Q: What surface of the target does this binder cover?

A: The target is a bacterial DUF1795 domain-containing protein, and the 79-residue minibinder covers a set of its strands, with neighboring helices and loops. All structures and outcomes here are computed, and none is confirmed by experiment.

Q: The target sequence is: MSKLSMTDFEVEIPANWTDQGMVTLTMPSTDKKVRPNIILTKERLAQPTDLNAYFEKIKKSVQSRGIESFKILEEKDVSLDGVPAKMMVCTWDLAAMKKMMGNQSGNLDHIQAGQMVQQIQVSCIRNDAAINLTASFPADQFQLYTRPFQNFIKGFKFLG

The starting binder is: SDSDEEEDFILFAMTMAEKIVFVWINGRPVLAYRFPPGDTYKALVDGVVYSLDAEEVEKRPDLEYEVRDGRILGVRRRR

A model of the two together, with the target as the first chain:
């Protein structure tokens, strides 16, 4: 038996069930174009995996999307609870979402070219798991979220 | 709303997805996302995430999936 804990509840889960580990956190915002959020995921690794190789795979995937406006603004080594992690800050034009969706979505009609998102990707490998944090913010308000995000990272603790 | 949730997911997928393809679900093309280390594509339909076998999706682009209420009801060769 293992325990899954959230802010309002916790539950015991059978040992033979798999924790897929996806959590979405949203932040207060007045910007209606990009809702500030952090999505945390966990990936169980079938084999020992090098953090640098893992992060390069993420970068290659993002760079291969064909988003002309995409730029990596910063990349550095950081830590989560003392465990080595990689971080990048990237930006791109939200119009790329409409291009990727093609003719299949009208619910993105509110997006205008020049509306930039700025994201922070943090990845860490501990034991047999990769932990990924993907934060997305309106680019023109990015500085408002820098300290809240750093405080969130400082509070990150591994169990066991 | 459900459009806000879809936008959040797409923003996440732009960074974390290994592959993004169209899959025919319930008569229309739907974006499906493959995340490492997954052997499935995830597709959001009417607020529900479905998991589709990645080998099947990649090798059989001629298939269409029928889904409802959190269940995959069937798969058939698209006309």
């Amino acid at each position: 038996m293992s325990k899954l804990s959230m802010t309002d509840f916790e539950v015991e889960i059978p040992a033979n069930w798999t924790d897929q580990g996806m959590v979405t956190l949203t932040m207060p915002s007045t910007d209606k174009k990009v809702r500030p959020n952090i999505i945390l995921t966990k990936e169980r690794l079938a084999q020992p995996t090098d953090l640098n190789a893992y992060f390069e795979k993420i970068k290659k995937s993002v760079q291969s999307r064909g988003i002309e406006s995409f730029k990596i603004l910063e990349e550095k080594d950081v830590s989560l609870d003392g465990v080595p992690a990689k971080m990048m800050v990237c930006t791109w034009d939200l119009a790329a979402m409409k291009k990727m969706m093609g003719n299949q979505s009208g619910n993105l009609d509110h997006i205008q070219a020049g509306q930039m998102v700025q994201q922070i990707q943090v990845s860490c490998i501990r034991n047999d798991a990769a932990i990924n944090l993907t934060a997305s913010f309106p680019a023109d308000q990015f500085q408002l979220y820098t300290r809240p995000f750093q405080n969130f990272i400082k509070g990150f603790k591994f169990l066991g | 709303s459900d459009s806000d949730e879809e936008e959040d997911f797409i923003l996440f997928a732009m960074t974390m997805a290994e592959k993004i393809v169209f899959v025919w679900i319930n008569g229309r093309p739907v974006l499906a996302y493959r995340f490492p280390p997954g052997d499935t594509y995830k597709a959001l339909v009417d607020g529900v995430v479905y998991s589709l076998d990645a080998e099947e999706v990649e090798k059989r682009p001629d298939l269409e999936y029928e889904v409802r209420d959190g269940r995959i009801l069937g798969v058939r060769r698209r006309r």

What does Phe9Ile do in the binder's first helix?

A: The start has no reliable pose, so Phe9 has no assignable partners. The predicted effect is negative. Placement stays uncertain, leaving no contacts to explain why, and the start remains the running best.

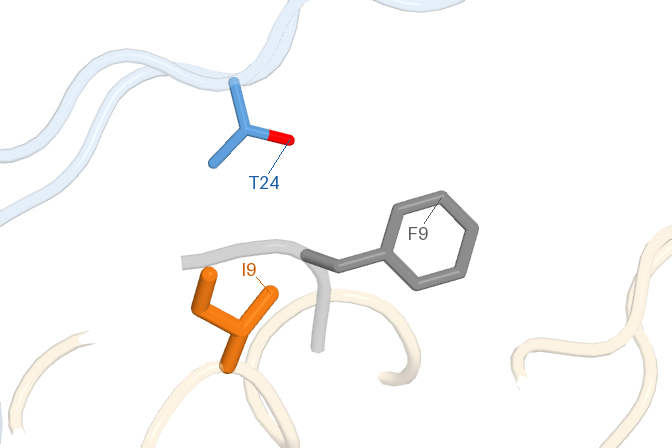
Phe9Ile near target Thr24, with the old binder laid onto the new pose, the old side chain gray, the new one orange and target residues blue. The close-ups each come from a single predicted structure, whose polar contacts are dashed; the discussion ignores those that don't recur across predictions.

Q: And Pro37Phe, in a binder loop?

A: Pro37 likewise has no dependable contacts. The modelled interface improves greatly, making this the running best. Phe37 lies against target Thr49, Tyr54 and Lys57, and its backbone hydrogen-bonds to that of Ala46. Either the ring or the removal of proline's backbone constraint may settle the loop.

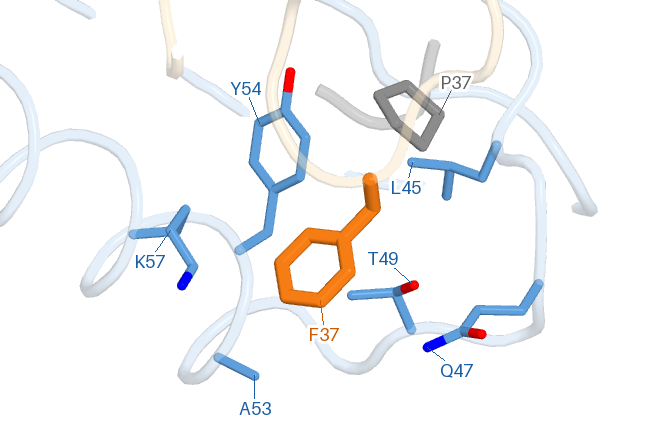
Pro37Phe near target Thr49, Tyr54 and Lys57, with the old binder laid onto the new pose.

Q: What about Thr15Tyr in the helix?

A: Thr15 hydrogen-bonds to target Gln119. This mutation is expected to hurt badly. The binder loses its defined placement, perhaps because the ring cannot fit where threonine does.

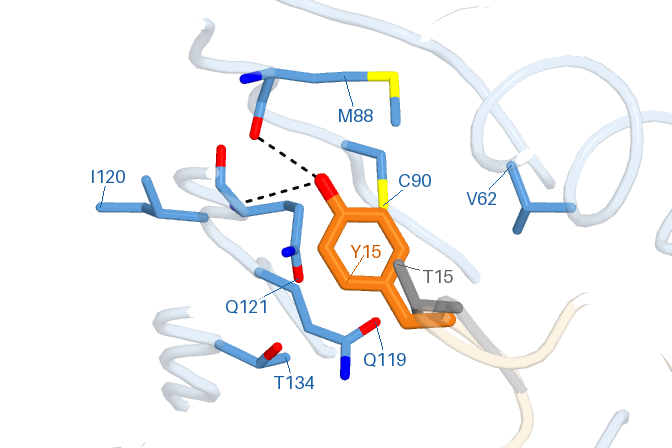
Thr15Tyr near target Val62, Gln119 and Gln121.

Q: Glu18Trp, on the first strand?

A: Glu18 rests against target Lys57. The prediction hardly moves, so glutamate stays. Tryptophan keeps that contact and adds a backbone hydrogen bond to target Ser61, suggesting a tolerant position.

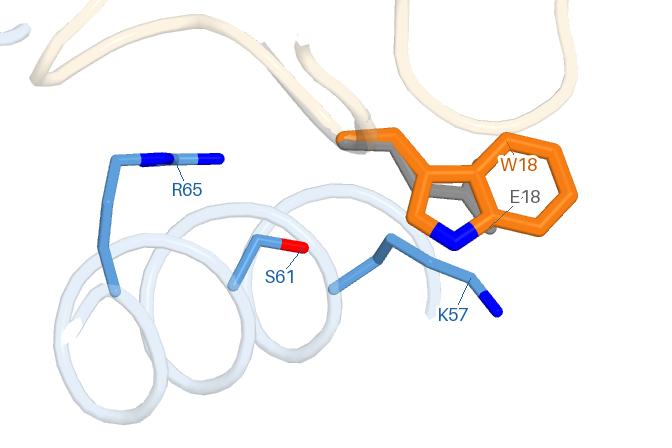
Glu18Trp beside target Lys57, Ser61 and Arg65.

Q: How does Phe22Tyr/Phe37Asp fare?

A: Phe22, on the first strand, touches target Met101 and Gln104, while Phe37 covers the Tyr54 patch. The pair is predicted to destabilize the complex severely, and no trustworthy pose remains. A charge may suit that patch poorly, but the two mutations cannot be separated.

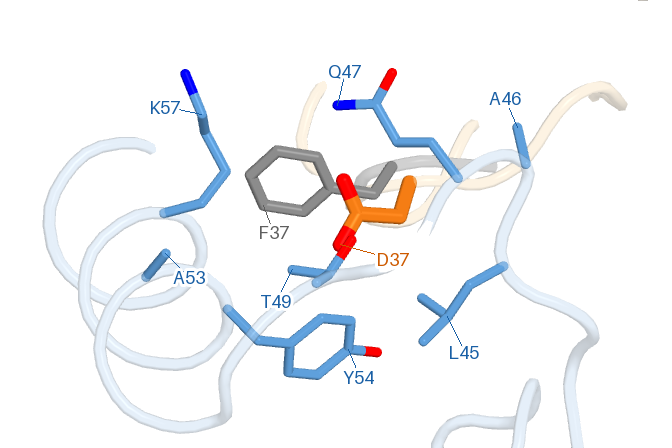
Phe37Asp near target Tyr54 and Lys57, with the candidate laid onto the earlier pose.

Q: And Pro36Met in the loop?

A: Pro36 sits against target Tyr54 and Lys57. The modelled interface deteriorates. Methionine also reaches target Ile58 and Ser61, but the loop's backbone now bonds to target Glu43 and releases Ala46. Proline may hold a more useful loop shape.

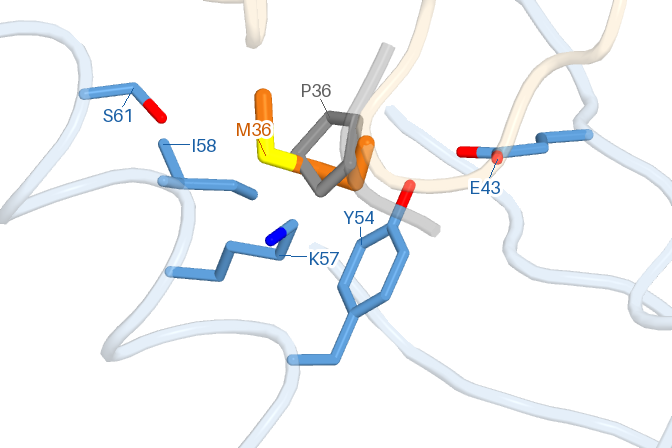
Pro36Met among target Glu43, Tyr54, Ile58 and Ser61.

Q: What does Asp8Ala do in the helix?

A: Asp8 forms a salt bridge with target Arg35 and a hydrogen bond with Asn37. The predicted effect is positive, and Ala8 joins the running best. It nestles against target Asn37 and Ile39, while binder Leu11 and Met16 gain contacts with target Ser136 and Gln121. A small side chain probably lets the helix seat better.

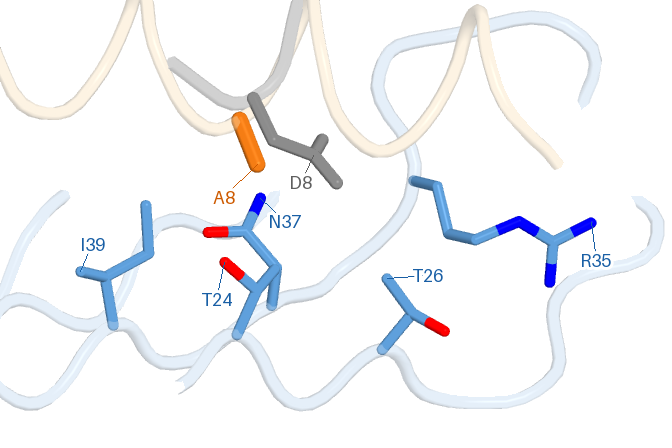
Asp8Ala near target Arg35, Asn37 and Ile39.

Q: Asp4Trp, one turn earlier?

A: Asp4 also pairs with target Arg35. Replacing it is expected to hurt. Tryptophan touches target Thr24, Thr26 and Arg35, which apparently does not repay the lost salt bridge.

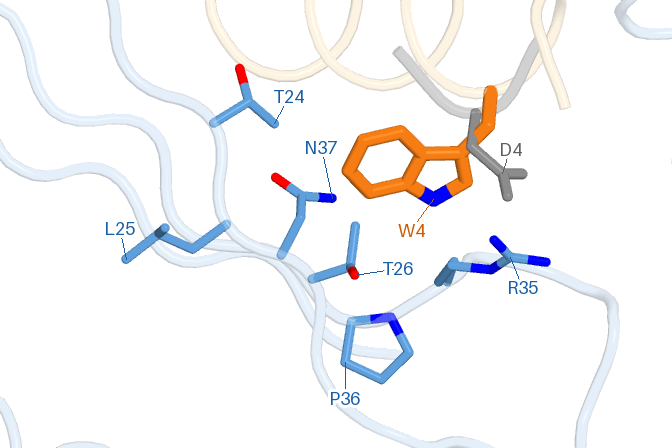
Asp4Trp beside target Thr24, Thr26 and Arg35.

Q: And Ala8Ile?

A: Ala8 contacts target Asn37 and Ile39. The modelled interface deteriorates sharply. The binder shifts, Ile8 meets target Leu108 instead, and binder Asp4 loses its salt bridge. The branched side chain seems too bulky for the original seat.

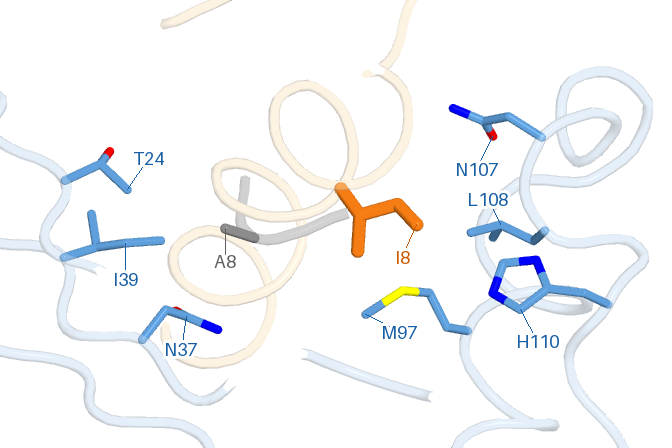
Ala8Ile with target Asn37, Ile39 and Leu108.

Q: What about Phe12Val/Lys42Leu?

A: In the helix, Phe12 covers target Met22, Ile39, Thr41 and Thr134, and on the third strand Lys42 pairs with target Glu43. The predicted effect is strongly negative. Val12 retains only Ile39, and Leu42 has no lasting partner. Lost packing, the lost salt bridge or both could be responsible.

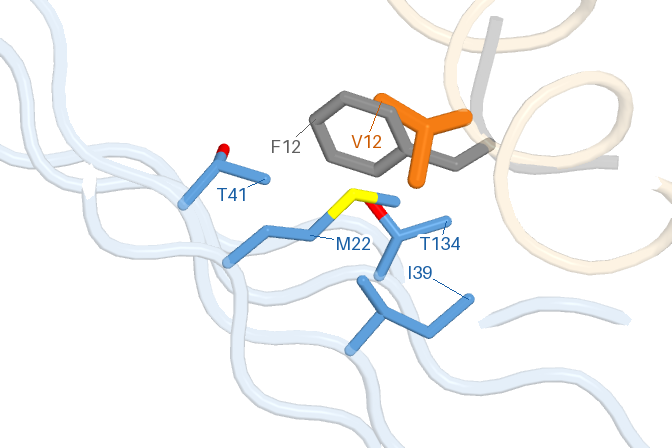
Phe12Val over target Met22, Ile39, Thr41 and Thr134.

Q: Val49Phe, on the fourth strand?

A: Val49 touches target Met22. The mutation is predicted to destabilize the complex. Phenylalanine still meets Met22, but binder Phe9 no longer does, so the rings may compete for space.

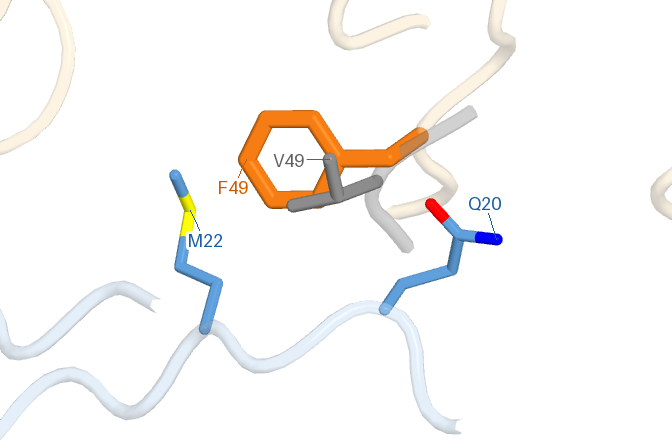
Val49Phe near target Gln20 and Met22.

Q: How does the candidate Ile10Leu/Phe12Asn compare?

A: Helix residue Ile10 lies against target Met97 and Met101, and Phe12 covers the patch around target Ile39. The outcome is essentially level, and neither mutation is kept. Leu10 adds target Leu108, while Asn12 holds Ile39 and hydrogen-bonds to Thr134. These gains may offset the missing ring.

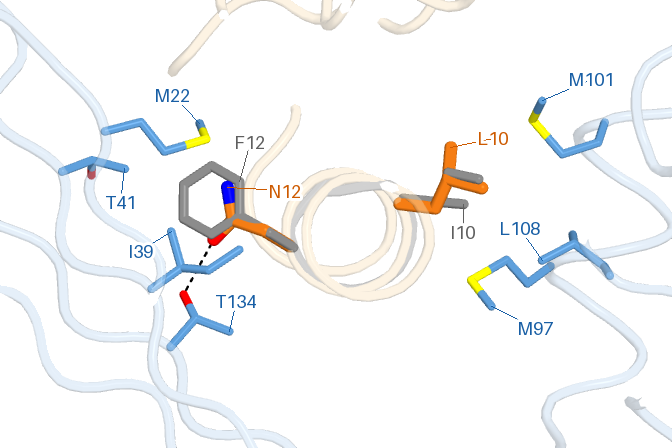
Ile10Leu/Phe12Asn with target Ile39, Met97, Leu108 and Thr134.

Q: And Leu11Met/Phe37Gly?

A: In the helix, Leu11 contacts target Val34, Trp92, Met97 and Ser136, while Phe37 occupies the Tyr54 patch. The predicted effect is neutral, so the running best stands. Met11 trades Ser136 for target Leu94, and Gly37 only grazes target Leu45 and Ala46. Methionine may compensate, or the ring at 37 may matter less than the absence of proline.

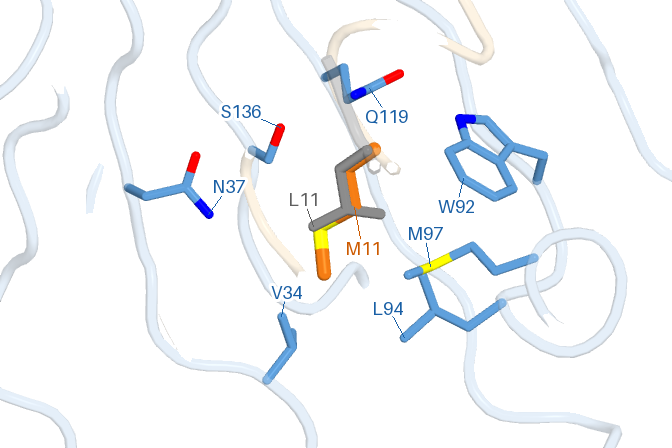
Leu11Met among target Val34, Trp92, Leu94 and Met97.

Q: Ala17Asp, in the loop after the helix?

A: The backbone of Ala17 hydrogen-bonds to target Arg65. Aspartate is expected to hurt greatly, and the binder's placement becomes unreliable. Despite the nearby arginine, a larger, charged group may not fit here.

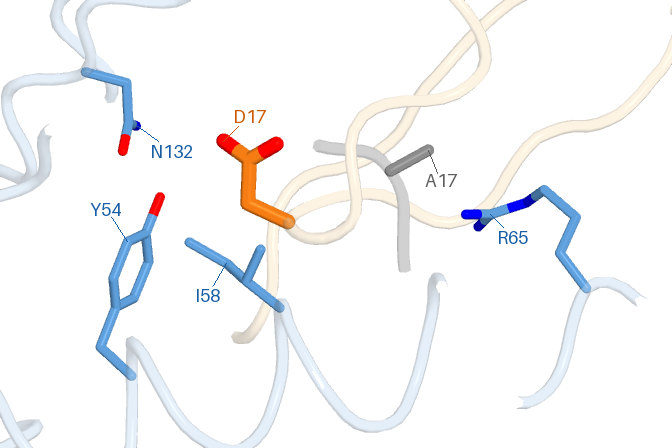
Ala17Asp near target Ile58 and Arg65, with the candidate laid onto the earlier pose.

Q: What does Phe12Trp do?

A: Phe12 spans target Met22, Ile39, Thr41 and Thr134. The modelled interface deteriorates markedly. Tryptophan keeps all those partners, so local contacts do not explain it. Binder Phe22 and Pro29 lose target Gln104, hinting that the extra bulk displaces the binder's strands.

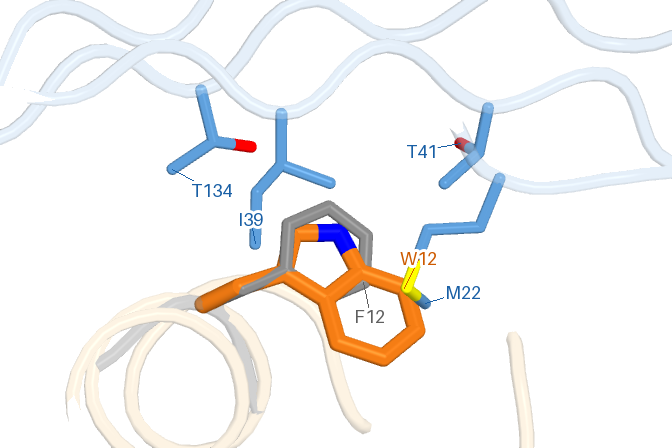
Phe12Trp over target Met22, Ile39, Thr41 and Thr134.

Q: And Asp2Phe/Phe35Leu, both in loops?

A: Asp2 has no consistent partner, and Phe35 touches target Thr41 and Glu43. Together the mutations are predicted to stabilize the complex, and both enter the running best. Phe2 lies against target Met101, Asn107 and Leu108 and bonds backbone to backbone with Asn107, while Leu35 keeps only Glu43. The added nonpolar packing is a plausible reason, though neither mutation is seen alone.

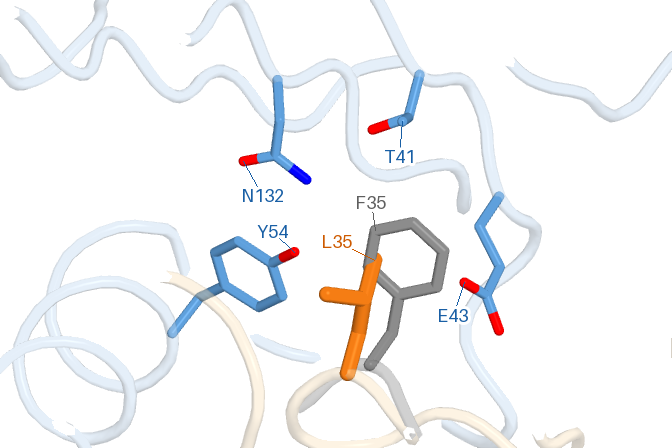
Phe35Leu near target Thr41 and Glu43.

Q: Glu7Ile in the helix?

A: Glu7 touches target Met97 and hydrogen-bonds to His110. Little change is expected, and glutamate is retained. Isoleucine contacts target Met97 and Leu108, apparently an even exchange of a polar bond for packing.

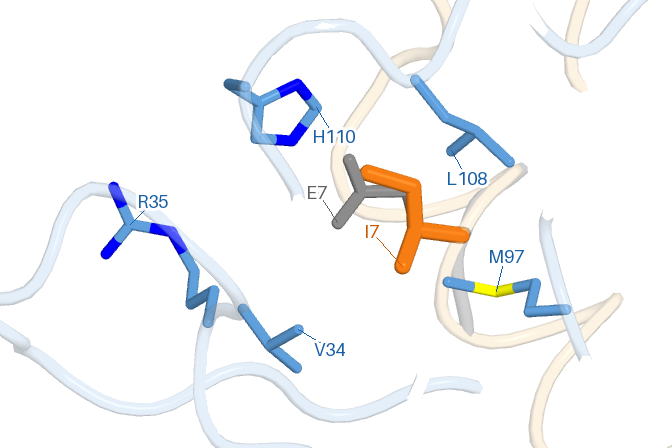
Glu7Ile near target Met97, Leu108 and His110.

Q: What about Ser1Met?

A: Ser1 bonds through its backbone to target Asn107. The modelled interface holds steady, and serine stays. Methionine makes the same bond, which presumably depends little on the side chain.

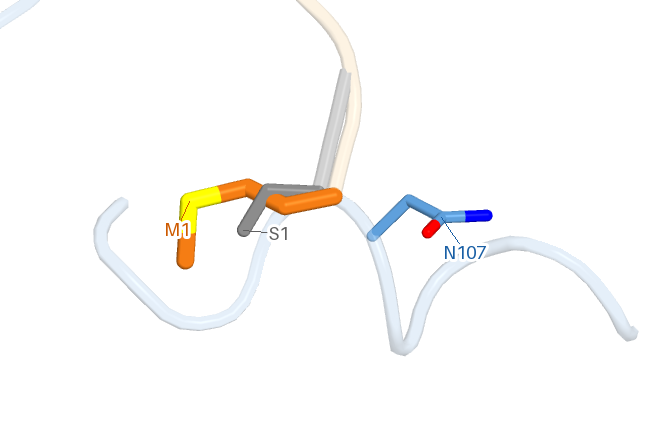
Ser1Met beside target Asn107.

Q: Which candidate is best overall?

A: The one carrying Asp2Phe/Asp8Ala/Phe35Leu/Pro37Phe, whose confidently predicted interface ranks far above the start.

Its sequence is: SFSDEEEAFILFAMTMAEKIVFVWINGRPVLAYRLPFGDTYKALVDGVVYSLDAEEVEKRPDLEYEVRDGRILGVRRRR

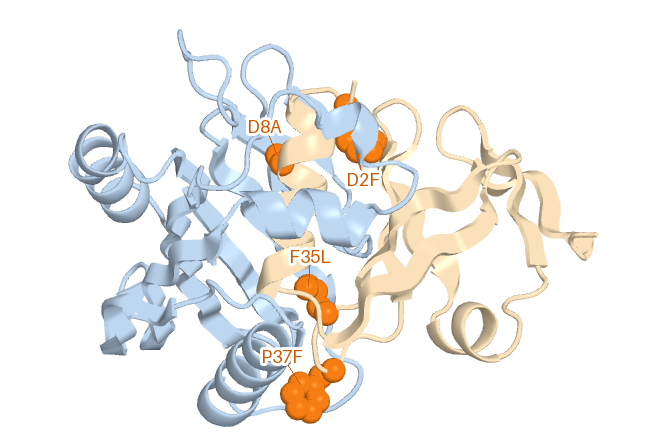
The whole final complex, with the target pale blue, the binder pale orange and side chains that differ from the start as orange spheres.

Q: What does this target want from a binder?

A: The predictions favor a closely seated helix, with a small Ala8 against target Asn37 and Ile39, an acidic Asp4 facing target Arg35, and a compact Thr15 bonding to target Gln119. Nonpolar side chains at binder positions 10 and 11 meet the surface around target Met97. Position 12 suits phenylalanine, although asparagine is tolerated alongside Leu10.

Outside the helix, they favor a small Ala17, proline at 36 and phenylalanine over proline at 37 beside target Tyr54, with Gly37 tolerated alongside Met11. Phe2, reaching target Met101 and Leu108, is favored together with Leu35. They disfavor added bulk at binder positions 8, 12, 15 and 49, and aspartate at 17, while Phe22Tyr/Phe37Asp and Phe12Val/Lys42Leu are disfavored as pairs.